Scientist: A tryptophan sits in a loop between helices, on a surface dotted with lysines and arginines. That is the site on our target, a winged helix-turn-helix transcriptional regulator from Nocardioides.

The target sequence is: MFEVQDVRLDPASRRAWRDDREILLSRKEFDLVLALISKAGSVVTRDELMRDVWNATFWTSSKTIDVHLGWVRRKFGDDTRHPTLITTVRGQGLRFETTAPVNA

The starting minibinder, 67 residues long, is: QDEEDFEDDIALLRDFIREALEAYERLGPISGGGSRSEAVAFLRSLFDDDHAELAIEVFEEIISENQ

In silico complex, binder last:
Amino acid sequence: MFEVQDVRLDPASRRAWRDDREILLSRKEFDLVLALISKAGSVVTRDELMRDVWNATFWTSSKTIDVHLGWVRRKFGDDTRHPTLITTVRGQGLRFETTAPVNA
Amino acid sequence: QDEEDFEDDIALLRDFIREALEAYERLGPISGGGSRSEAVAFLRSLFDDDHAELAIEVFEEIISENQ
Repeated sequence: MFEVQDVRLDPASRRAWRDDREILLSRKEFDLVLALISKAGSVVTRDELMRDVWNATFWTSSKTIDVHLGWVRRKFGDDTRHPTLITTVRGQGLRFETTAPVNA
Repeated sequence: QDEEDFEDDIALLRDFIREALEAYERLGPISGGGSRSEAVAFLRSLFDDDHAELAIEVFEEIISENQ
């Protein structure tokens, strides 16, 4: 069980919650959140995400990460313009934040 | 809210699918005579369940525009 901010994610049951509300994630969405929350506070590169979530070893647009991130943010109620859970680190990757940014 | 989110999802999928098809054309004929079923299988490998069906609908729309 991972617990960061008000998010809980259980790898064994493949279930996720924000506060007391269960968040229904698709398989890829769950794997994306798992890859990030398991390394909360650290940047996970786009190459790592493509390899770990999509098993990509060939030329595949990493924009599928952005599509799925948008869906994840919407499901968690995280603002795309001022995210507090998952932030984009331009030129590097994504980070699951351990604390909400101030005045995001 | 839901209608705006749906249109945003469509726009993101169109952009992604156009880029993916351009990359795929360098590896084999998808749009010019390649197998539609191979393209659909590829999309199903990237997206789950309902999202895959949406992506396939967007793919079919793009193909029809190019004819």

Colleague: All structures and outcomes here are model predictions, so experiments might show something different. The starting binder cannot be placed reliably on the target.

Scientist: Each variant builds on the best design so far. What does D5E do in the binder's first helix?

Colleague: It ranks about the same and is not kept. The acid gains a methylene, but the binder's placement stays uncertain.

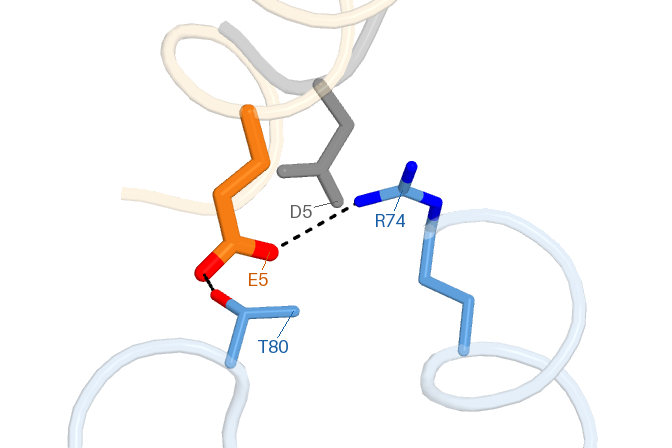
D5E near target Arg74 and Thr80, with the old binder laid onto the new pose, the old side chain gray, the new one orange and target residues blue. Throughout, dashed lines are the polar contacts of just the one model drawn; the text goes by what most predictions agree on, which may be fewer bonds.

Scientist: And E19M, further along that helix?

Colleague: It ranks worse. A flexible hydrophobic side chain replaces an acid, but there are no dependable contacts to explain the drop.

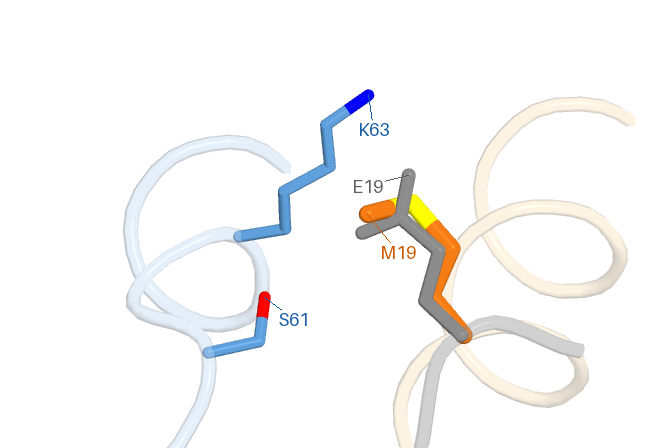
E19M with target Ser61 and Lys63.

Scientist: What about L46I in the second helix, with D48Y in the following loop?

Colleague: The pair is inferior by the score. One edit moves a branch toward the backbone and the other trades an acid for a ring. Placement remains unresolved, and their effects cannot be separated.

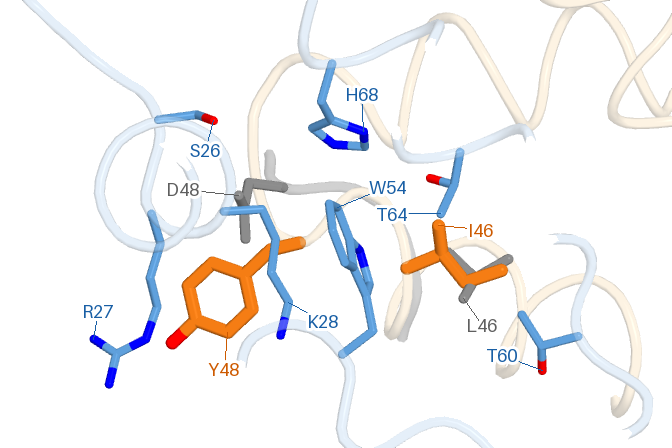
L46I and D48Y among target Ser26, Arg27, Lys28, Trp54 and Thr64.

Scientist: Suppose L13N in the first helix comes with D48W.

Colleague: That also ranks worse. The helix loses a hydrophobic side chain and the loop loses a charge, but without a trustworthy pose the cause stays open.

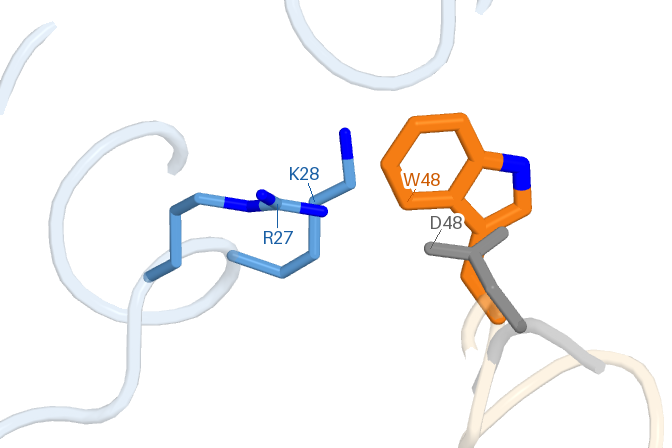
D48W beside target Arg27 and Lys28, with the old binder laid onto the new pose.

Scientist: How does the hydrophobic edit D5I fare?

Colleague: The ranking hardly moves. Isoleucine removes the charge without settling where the binder sits.

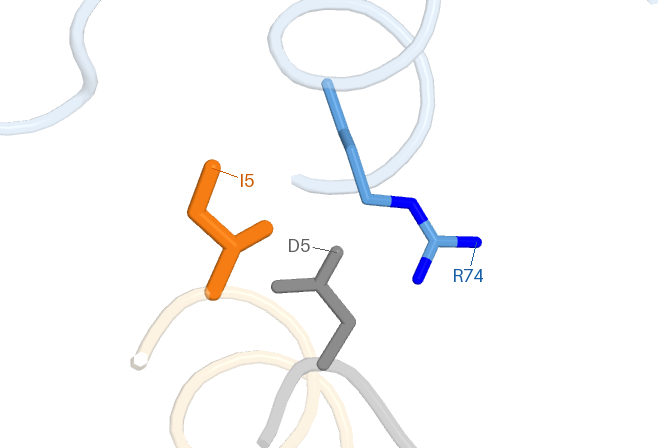
D5I beside target Arg74.

Scientist: And its isomer, with D5L?

Colleague: It is about level too, so the starting design stays. Leucine generally suits helices better than aspartate, yet the docking is still uncertain.

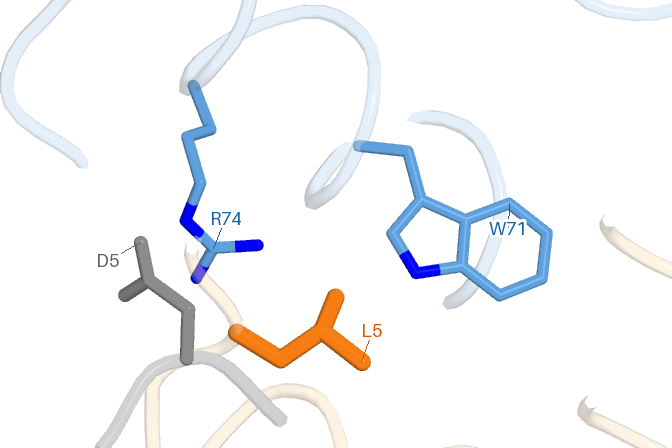
D5L with target Trp71 and Arg74.

Scientist: What happens when E19D shortens that first-helix acid?

Colleague: The modelled interface improves, and the edit is carried forward. The binder now has a credible pose, with its Asp19 forming a salt bridge to target Lys63. The shorter side chain may hold the charge in a more suitable place.

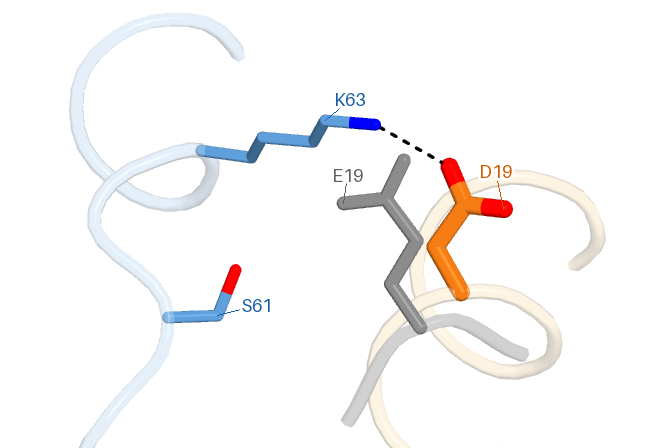
E19D with target Ser61 and Lys63.

Scientist: One helical turn along, what does A23R do?

Colleague: It is superior by the score and is kept. Binder Ala23 rests against target Trp59, whereas arginine only grazes target Ser61 and Lys63. Such slight contacts do not explain the gain.

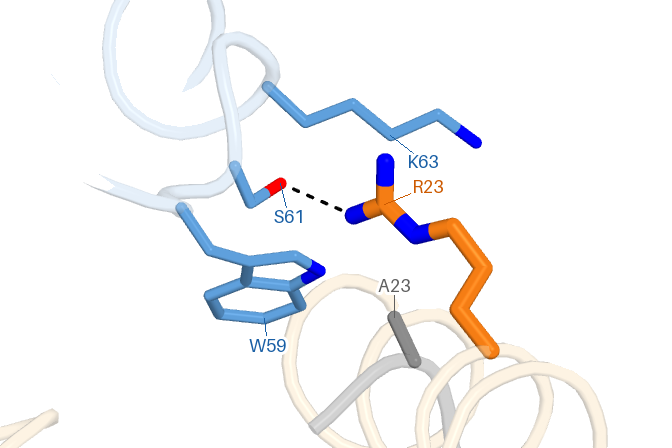
A23R with target Trp59, Ser61 and Lys63.

Scientist: What if L46A trims the second helix's leucine?

Colleague: The modelled interface deteriorates, so leucine stays. The backbone hydrogen bond to target Trp54 survives, and the first helix even gains contacts with target Trp59, Ser61 and Lys63. Lost hydrophobic bulk may matter, though the contacts do not show it.

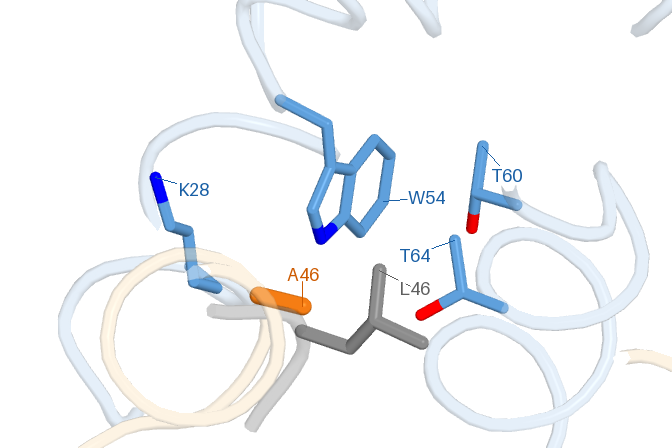
L46A among target Lys28, Trp54, Thr60 and Thr64.

Scientist: And R23Q, making the new arginine's position neutral?

Colleague: It ranks about the same, and arginine remains. Glutamine gives up the glancing contacts with target Ser61 and Lys63 and finds no lasting replacement, which suggests they contribute little.

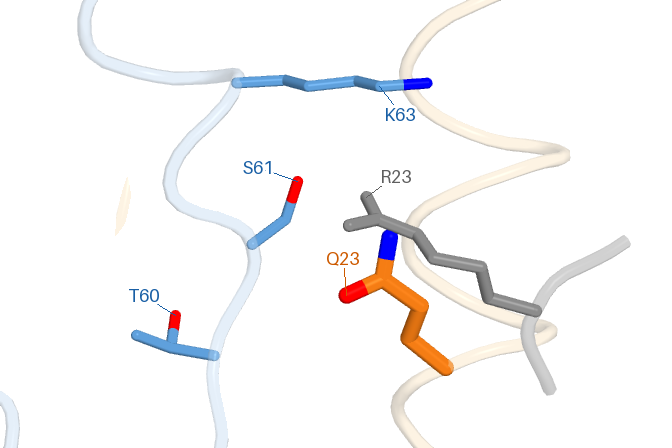
R23Q near target Thr60, Ser61 and Lys63.

Scientist: Back near the binder's N-terminus, how about D5S?

Colleague: That variant is inferior by the score. Binder Asp5 lies against target Arg74 and makes a backbone hydrogen bond to it, while serine merely brushes it. In this pose, an acid probably suits the positive neighbor better.

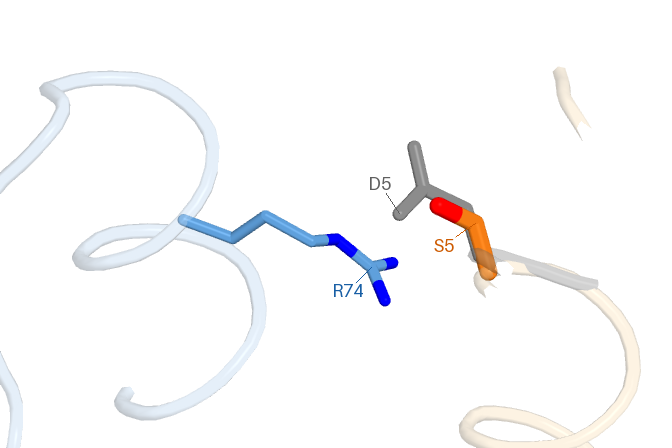
D5S beside target Arg74.

Scientist: What does F16Q do in the middle of the first helix?

Colleague: It ranks far worse. Binder Phe16 covers target Ser61, Lys63, Thr64 and Val67, and with glutamine the pose becomes unreliable. A polar amide may be a poor fit against that partly nonpolar patch.

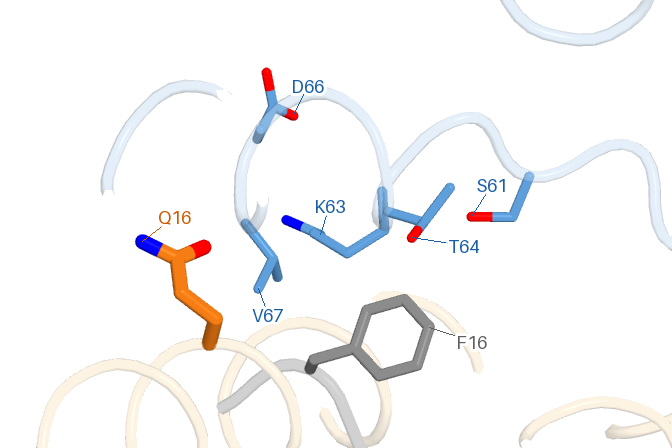
F16Q among target Ser61, Lys63, Thr64, Asp66 and Val67.

Scientist: And D48K with D49L, in the binder's loop?

Colleague: The modelled interface deteriorates sharply, leaving no dependable placement. Both aspartates form salt bridges with target Arg27, and binder Asp48 also hydrogen-bonds to target Ser26 and the backbone of Arg27 and Lys28. Removing the acids and adding a positive charge probably spoils that match, though neither edit is isolated.

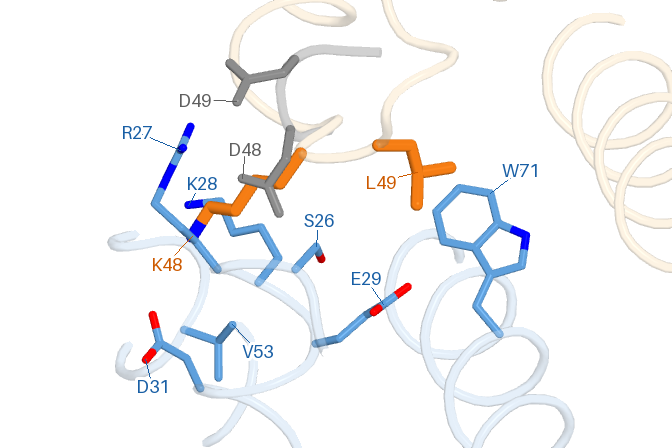
D48K and D49L laid onto the earlier design's pose, near target Ser26, Arg27, Lys28 and Glu29.

Scientist: How does a ring fare in the second helix, with L46F?

Colleague: It is roughly tied and is not adopted. Phenylalanine keeps the backbone bond and adds packing against target Trp54, Thr60 and Thr64. Binder Asp15 and Asp19 gain contacts too, but binder Leu13 loses target Trp71, so the changes may offset each other.

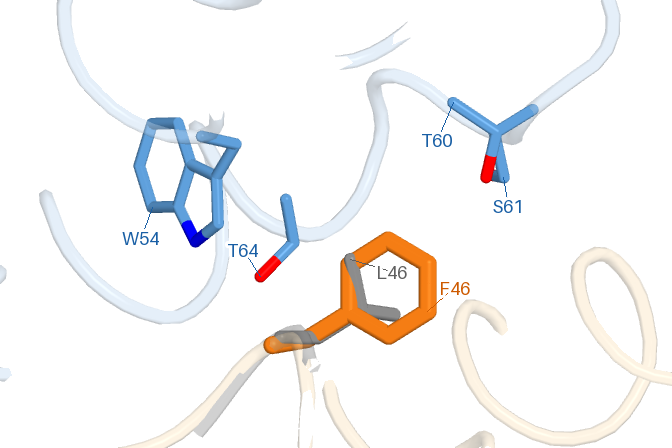
L46F with target Trp54, Thr60, Ser61 and Thr64.

Scientist: What about F16R?

Colleague: It is far inferior by the score. The ring's packing across the patch from target Ser61 to Val67 gives way to an uncertain pose. A long, positive side chain is plausibly unwelcome beside target Lys63.

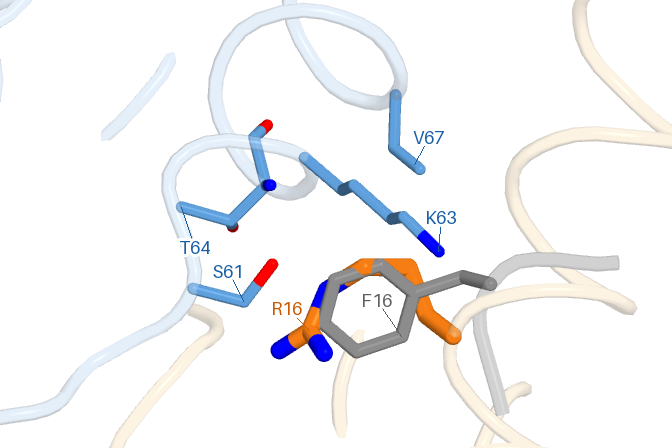
F16R among target Ser61, Lys63, Thr64 and Val67.

Scientist: Suppose F16A is combined with F47Y, in the loop after the second helix.

Colleague: The pair ranks better, and both are carried forward. Binder Ala16 touches only target Lys63. Binder Tyr47 keeps the old ring's contacts with target Val67, His68 and Trp71, and adds packing and a hydrogen bond to Thr64. Binder Leu13, Asp15 and Asp19 gain interactions with target Val67, Lys63 and Ser61 respectively, while binder Asp9 loses its hydrogen bond to target Trp71. Small, nonpolar alanine may fit where glutamine and arginine do not, but neither edit can take the credit alone.

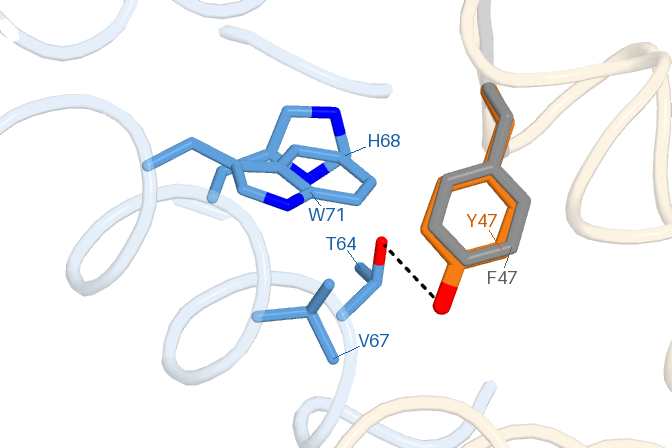
F47Y with target Thr64, Val67, His68 and Trp71.

Scientist: What of D19Y together with P29M, in the loop after the first helix?

Colleague: Together they rank worse. Tyrosine lies against target Ser61 and Lys63 but lacks aspartate's hydrogen bond to Ser61. Methionine meets target Phe58, where proline meets Trp59. Binder Arg23 also loses its contacts with target Phe58 and Ser61, and binder Tyr47 its packing against target Thr64. Either edit could be responsible.

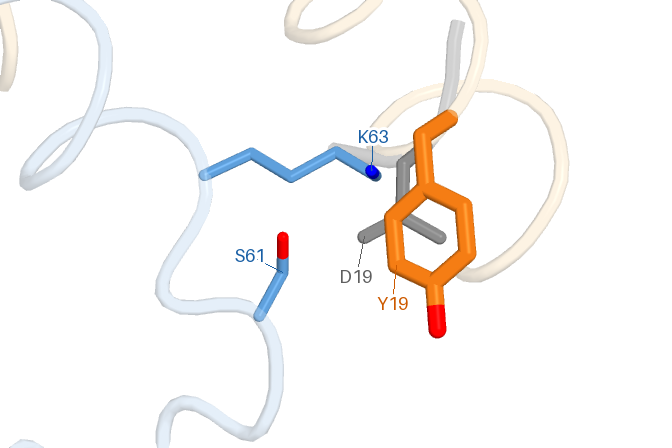
D19Y beside target Ser61 and Lys63.

Scientist: And another acid in the first helix, with A20E?

Colleague: The ranking is essentially unchanged, so alanine stays. Glutamate turns a faint touch on target Ser61 into packing and hydrogen-bonds to the backbone of target Thr64. The cost of taking its charge out of water may cancel that benefit.

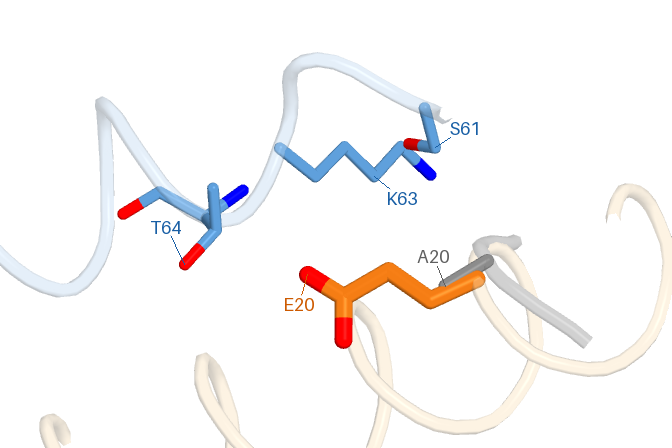
A20E with target Ser61, Lys63 and Thr64.

Scientist: What does Y24F do, late in the same helix?

Colleague: The modelled interface improves, and the edit is kept. Both rings rest on target Trp59, and binder Asp19 gains packing against target Ser61. Dropping the hydroxyl may suit the nonpolar face of the tryptophan.

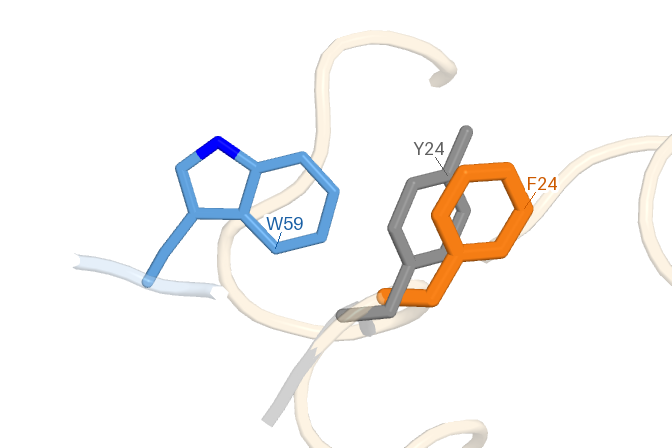
Y24F beside target Trp59.

Scientist: Which design comes out best overall?

Colleague: The one carrying F16A, E19D, A23R, Y24F and F47Y. It ranks far better than the start, and its interface is predicted with confidence.

Its sequence is: QDEEDFEDDIALLRDAIRDALERFERLGPISGGGSRSEAVAFLRSLYDDDHAELAIEVFEEIISENQ

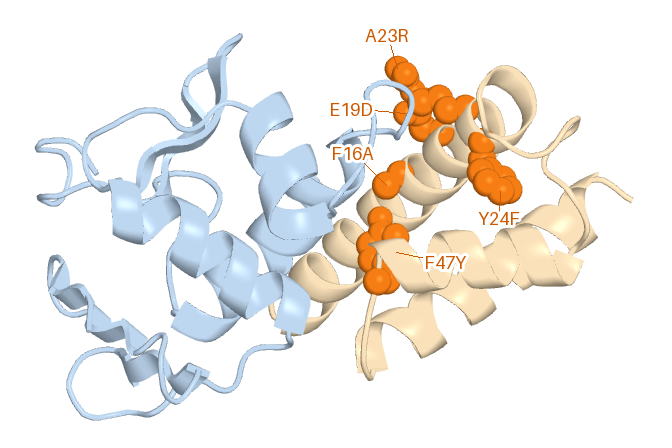
The whole final complex, with the target pale blue, the binder pale orange and side chains that differ from the start as orange spheres.

Scientist: So what does this target want from a binder?

Colleague: The predictions favor acids facing its basic residues: binder Asp5 and Asp9 at target Arg74, binder Asp15 at target Lys63, and binder Asp48 and Asp49 around target Arg27. At binder position 19, beside target Ser61 and Lys63, they prefer aspartate to glutamate.

They also favor nonpolar packing. Binder Phe24, Leu27, Pro29 and Phe42 gather around the target's loop tryptophan, Trp59, while binder Leu12 and Leu13 cover target Val67. Binder position 46 suits leucine or phenylalanine against target Trp54. Binder Tyr47, favored together with Ala16, offers a ring to target Val67, His68 and Trp71 and a hydrogen bond to Thr64.

The predictions argue against glutamine or arginine at binder position 16, alanine at 46, serine at 5, and replacing the loop acids at 48 and 49 with lysine and leucine.